Researcher: The target is the bacterial growth inhibitor PemK: MASFEQGDVVRVPFPYTNRPTRQARPALVVSKDNAEEGFGLLWVVMITSAENRGWPDDVLIADLAGTGLPVASVIRPAKIATLEVADVSRLGRVPENVRKAVIQAIEKRLS

The starting binder is an antibody Fv, numbered sequentially along each chain: VH: EVTLKESGPALVKPTQTLTLTCTFSGFSLSTSGIGVGWIRQPPGKALEWLANILFNDTKGYNPSLKNRLTISKDTSKNQVVLTMTNMDPVDTATYYCARVVKLAIDVWGQGTMVTVSS VL: DIQMTQSPSSLSASVGDRVTITCLASEDFDDPVAWYQQKPGKAPKLLIYATDKLQSGVPSRFSGSGSGTDYTLTISSLQPEDFATYYCQQSDVFDLTFGGGTKVEIK

What does the site look like?

Modeller: It spans strands and loops of PemK, mixing basic residues (Arg22, Arg25, Arg76, Lys79), a polar stretch (Thr48, Ser49, Glu51, Asn52) and nonpolar side chains (Phe14, Pro26, Leu64, Pro70, Val71). Every structure and effect here is predicted, and none is measured.

Researcher: Which direction does affinity move with light Phe29Leu?

Modeller: Downward, by prediction. Leucine stays hydrophobic but gives up the aromatic ring at this CDR-L1 position. Neither the start nor the variant has a reliable modelled placement on PemK, so contacts cannot explain the drop.

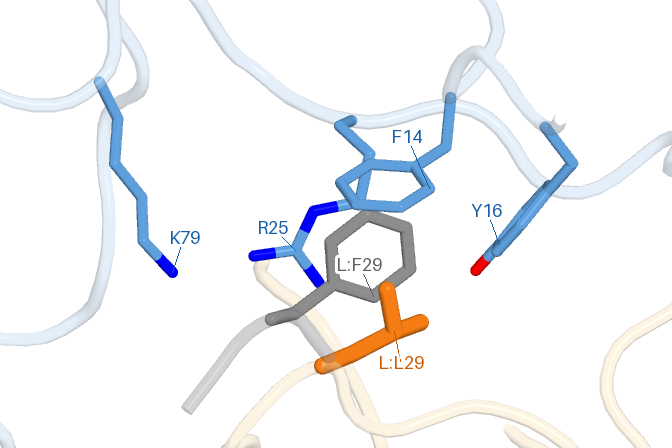
Light Phe29Leu, with the old side chain gray, the new one orange, and target Phe14, Tyr16, Arg25 and Lys79 blue. In every panel, a dashed line is a polar contact in that particular model; only those that persist from model to model count as bonds in the text.

Researcher: Is light Asp30Tyr predicted to strengthen or weaken binding?

Modeller: It is predicted to weaken it. A small acid in CDR-L1 becomes a large neutral ring, and the binding geometry remains too uncertain to say why that matters.

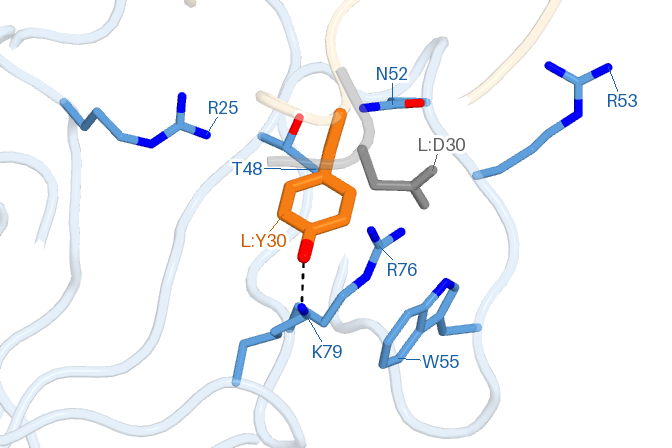
Light Asp30Tyr with target Arg25, Asn52, Arg76 and Lys79.

Researcher: Could light Glu27Met boost affinity?

Modeller: No, it is expected to reduce it. Methionine keeps a long, flexible side chain in CDR-L1 but removes the charge. There are no dependable contacts to interpret.

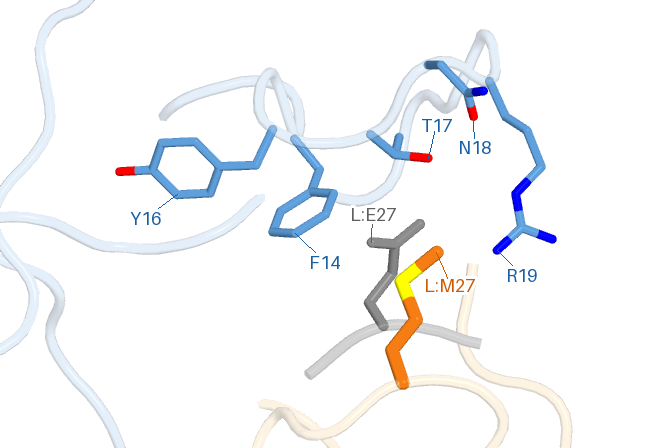
Light Glu27Met with target Phe14, Thr17 and Arg19.

Researcher: Does light Glu27Tyr + Asp28Gln sacrifice binding strength?

Modeller: No, predicted strength is about the same, although both CDR-L1 acids become neutral. The placement is still unresolved, and the separate effects of the swaps are unknown. The start remains the baseline.

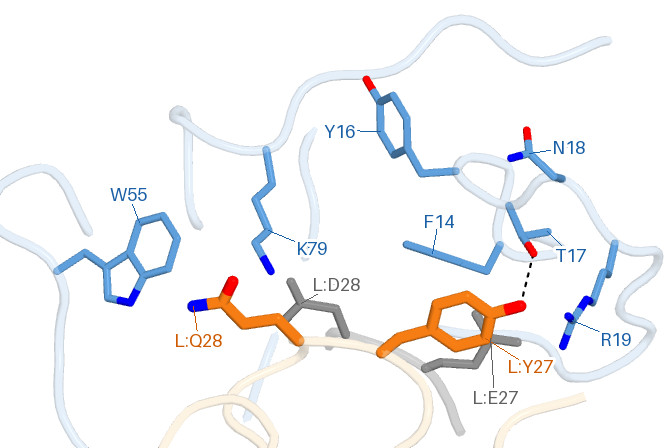
Light Glu27Tyr + Asp28Gln with target Phe14, Thr17, Trp55 and Lys79.

Researcher: Would heavy Thr58Phe hurt the binder's grip?

Modeller: No, it is predicted to improve it, and this variant becomes the baseline. The Fv now takes a well-defined position, with the new CDR-H2 ring resting against target Pro70. Aromatic faces pair well with proline rings, so phenylalanine plausibly supplies an anchor that the small, polar threonine cannot.

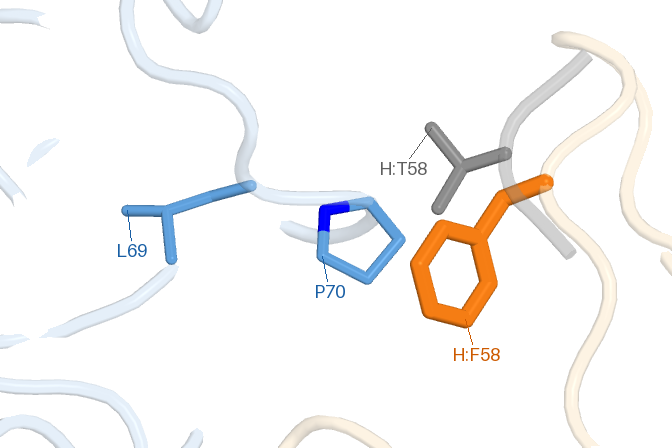
Heavy Thr58Phe with target Leu69 and Pro70.

Researcher: Which way does affinity go with heavy Leu54Ile + light Phe29Ser?

Modeller: Sharply downward in the prediction. In the baseline, heavy Leu54 in CDR-H2 lies against target Pro70, and light Phe29 against target Phe14 and Arg25. The variant loses its defined placement. Isoleucine branches closer to the backbone and serine removes a broad packing surface, so either could be responsible.

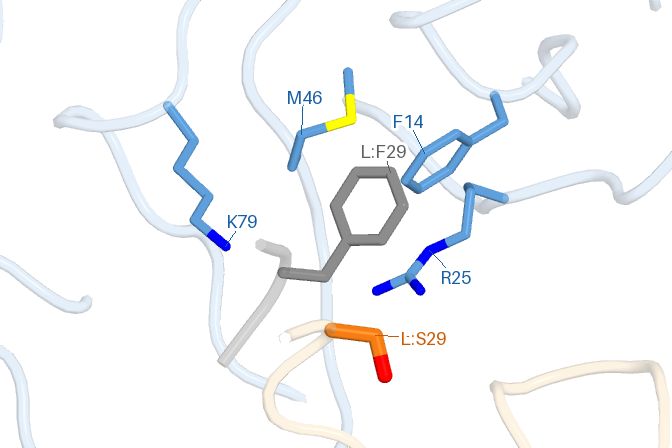
Light Phe29Ser with target Phe14, Arg25, Met46 and Lys79.

Researcher: Should light Asp28Ser + Asp30Tyr strengthen or weaken binding?

Modeller: It is predicted to weaken it greatly. Light Asp28 has a salt bridge and a backbone hydrogen bond to target Lys79. Light Asp30 pairs with target Arg53 and Arg76 and hydrogen-bonds to Asn52 and Trp55. The variant cannot be placed reliably, perhaps because it withdraws both acids from a basic patch.

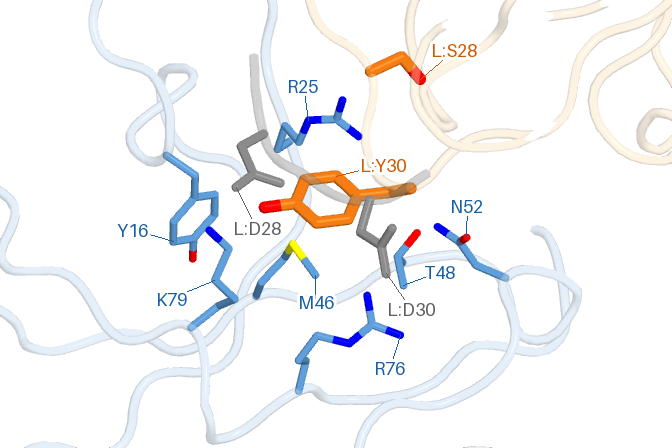
Light Asp28Ser + Asp30Tyr with target Arg25, Asn52, Arg76 and Lys79.

Researcher: Could light Asp30Glu boost binding?

Modeller: No, computed binding falls, and the pose becomes uncertain. Glutamate keeps the charge but adds a methylene, which suggests that the pocket by target Asn52 and Arg76 also needs aspartate's shorter reach.

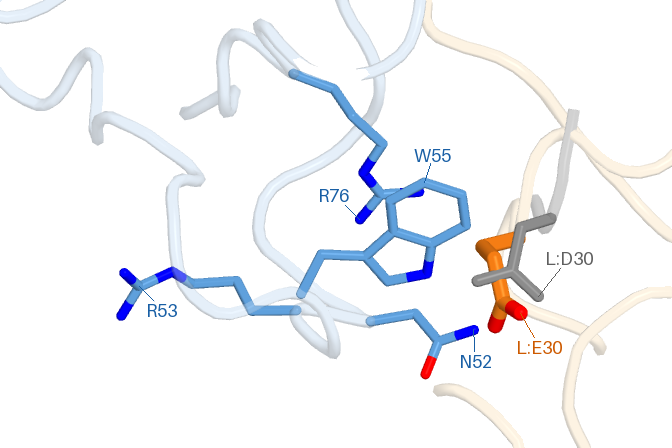
Light Asp30Glu with target Asn52, Arg53, Trp55 and Arg76.

Researcher: Does light Thr51Asn cost binding strength?

Modeller: Yes, the predicted loss is large. This CDR-L2 threonine only grazes target Arg53, yet with asparagine no clear pose emerges. So faint a contact does not explain the result, though a change in loop shape might.

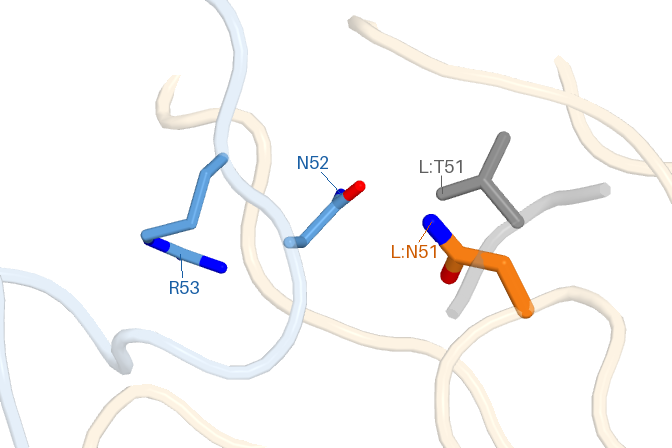
Light Thr51Asn with target Asn52 and Arg53.

Researcher: Would light Asp92Asn loosen the grip?

Modeller: No, the modelled grip tightens, and the swap joins the baseline. This CDR-L3 residue trades a salt bridge with target Arg25 for a hydrogen bond to the backbone of Ala24. Light Asp1 also shifts, leaving a backbone bond with target Phe14 to engage Arg22 and Gln23. Unlike a carboxylate, an amide can donate a hydrogen bond, which may seat the light chain better along this stretch.

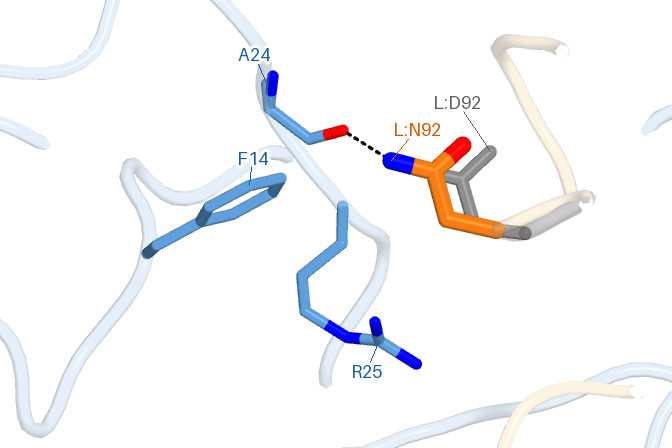
Light Asp92Asn with target Phe14, Ala24 and Arg25.

Researcher: Where does affinity move with light Asp30Met?

Modeller: Downward, as computed. Methionine lies against target Arg25, Met46 and Lys79, and its backbone bonds to Thr48 and Asn52, but the Arg76 salt bridge and the Trp55 contacts disappear. Nearby, light Phe29 gains a backbone bond to target Arg25 while light Asp28 loses its own to Lys79. The added packing apparently cannot replace a well-placed charge.

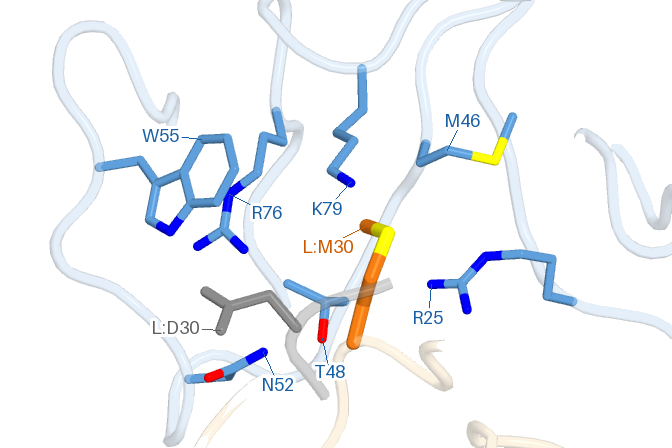
Light Asp30Met with target Arg25, Met46, Arg76 and Lys79.

Researcher: Is heavy Leu54Phe + light Pro32Leu expected to strengthen or weaken binding?

Modeller: It is expected to strengthen it, and both swaps enter the baseline. Heavy Phe54 keeps the contact with target Pro70, and neighboring heavy Phe55 now meets Leu64 and Pro70. In CDR-L1, Leu32 lies against target Glu51 and Asn52, whereas proline touches Ser49 and Asn52. Heavy Ser64 gains a hydrogen bond to target Arg22, while light Asp1, Glu27 and Asp28 give up some contact. An aromatic cluster around Pro70 and a less constrained CDR-L1 are both plausible reasons, so neither swap gets sole credit.

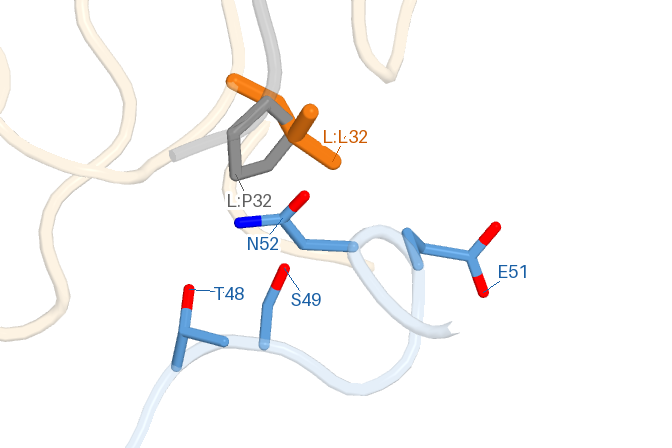
Light Pro32Leu with target Thr48, Ser49, Glu51 and Asn52.

Researcher: Could light Asp30Tyr + Tyr49Phe raise affinity?

Modeller: No, predicted affinity drops. In this baseline, light Asp30 forms salt bridges with target Arg25, Arg76 and Lys79. Tyrosine replaces them with packing against Phe14, Met46 and Lys79, and heavy Ser64 loses its bond to target Arg22. Light framework position 49 only brushes target Glu51 with either ring, so the lost acid is the likelier cause.

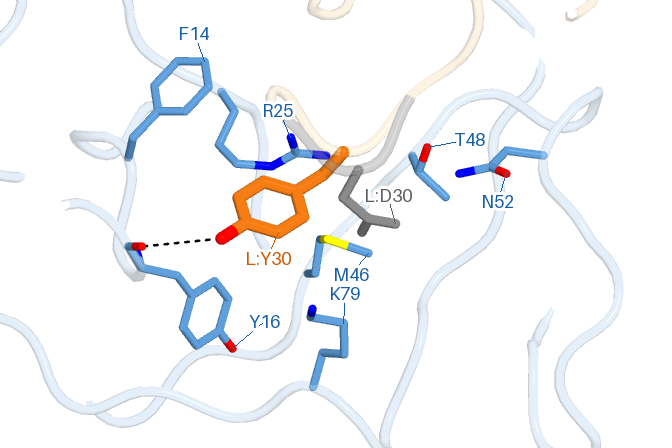
Light Asp30Tyr with target Phe14, Arg25, Met46 and Lys79.

Researcher: Does light Leu32Val sacrifice binding strength?

Modeller: Yes, by prediction. Valine still touches target Glu51 and Asn52, and light Asp30 gains a hydrogen bond to Asn52. However, light Lys53 loses its salt bridge to target Glu51, and heavy Ser64 its bond to target Arg22. The shorter, beta-branched side chain may shift how the Fv sits.

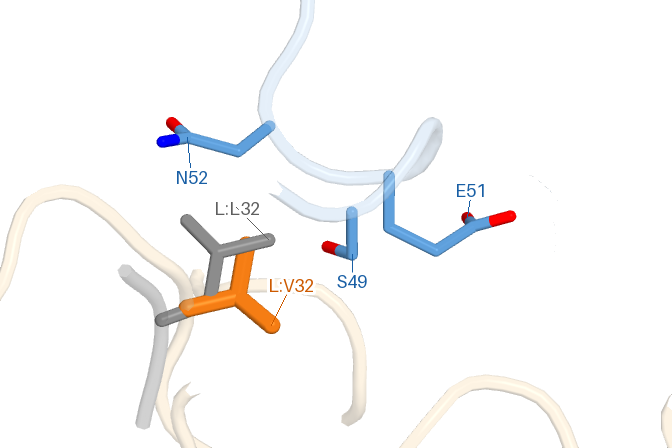
Light Leu32Val with target Ser49, Glu51 and Asn52.

Researcher: Would light Asp31Ala hurt the hold on PemK?

Modeller: Yes, it is predicted to weaken it. This CDR-L1 aspartate hydrogen-bonds to target Ser49, while alanine merely skims Asn52. Light Phe29 also loses its backbone bond to target Arg25. New packing between light Val93 and target Thr48 seems not to make up for those polar contacts.

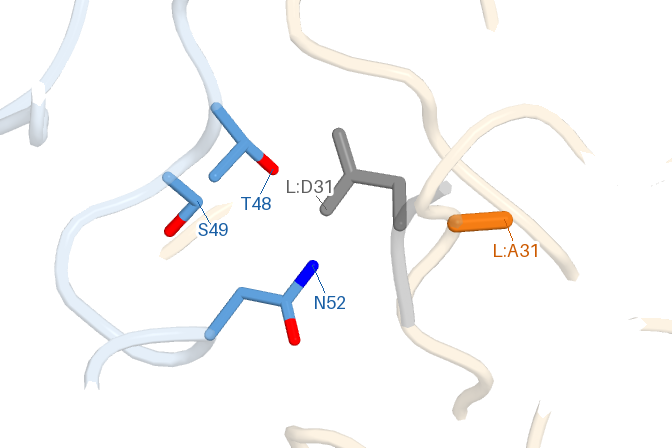
Light Asp31Ala with target Thr48, Ser49 and Asn52.

Researcher: Which direction does affinity take with heavy Asn56Val?

Modeller: Steeply downward, as modelled. This CDR-H2 asparagine hydrogen-bonds to the backbone of target Leu69. Valine's side chain cannot, and it makes only glancing contact with Gly68, Leu69 and Pro70. Farther away, heavy Ser64, light Asp30 and light Asp31 lose their links to target Arg22, Arg25 and Ser49, respectively. The asparagine may therefore help align the whole interface.

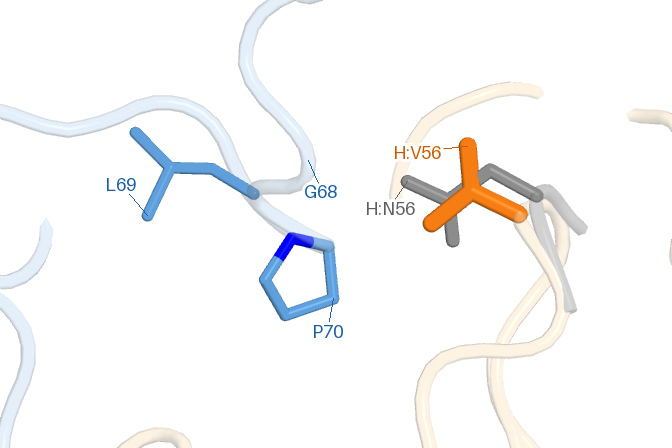
Heavy Asn56Val with target Gly68, Leu69 and Pro70.

Researcher: Which design ranks best overall?

Modeller: The one carrying heavy Leu54Phe + Thr58Phe and light Pro32Leu + Asp92Asn. Its predicted binding is far better than the start's, and its interface is modelled with confidence.

Its sequence is: VH: EVTLKESGPALVKPTQTLTLTCTFSGFSLSTSGIGVGWIRQPPGKALEWLANIFFNDFKGYNPSLKNRLTISKDTSKNQVVLTMTNMDPVDTATYYCARVVKLAIDVWGQGTMVTVSS VL: DIQMTQSPSSLSASVGDRVTITCLASEDFDDLVAWYQQKPGKAPKLLIYATDKLQSGVPSRFSGSGSGTDYTLTISSLQPEDFATYYCQQSNVFDLTFGGGTKVEIK

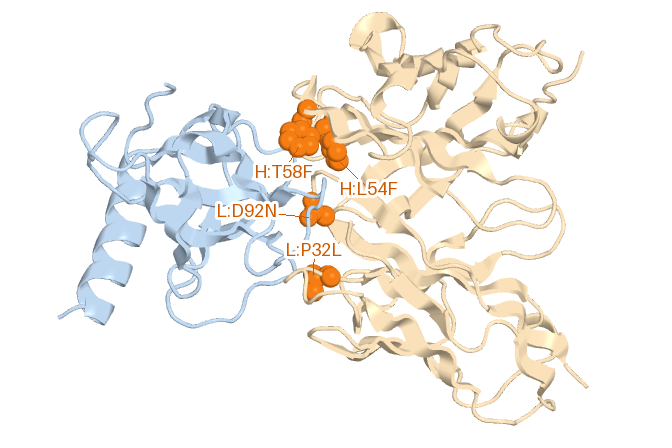
The whole final complex, with PemK pale blue, the binder pale orange, and side chains that differ from the start as orange spheres.

Researcher: What does PemK want from a binder?

Modeller: On the heavy chain, the predictions favor aromatic rings at 54, 55 and 58 around target Pro70, with the clearest evidence for Phe58, and Asn56 bonding to the adjacent target backbone.

On the light chain, they favor a short acid at 30 facing target Arg25, Arg76 and Lys79. Around it, they prefer light Phe29 against target Phe14, light Asp31 bonding to target Ser49, and leucine over valine at light 32. A neutral amide at light 92 suits the backbone of target Ala24. Light Phe94 against target Arg25 and Pro26, and heavy Lys102 paired with target Glu51, also belong to the interface, though no variant tests them.

The predictions argue against lengthening or neutralizing light Asp30, shrinking light Phe29, or putting small nonpolar side chains in place of heavy Asn56 or light Asp31. They also disfavor methionine at light 27 and asparagine at light 51, where threonine is worth keeping even though it hardly meets the target.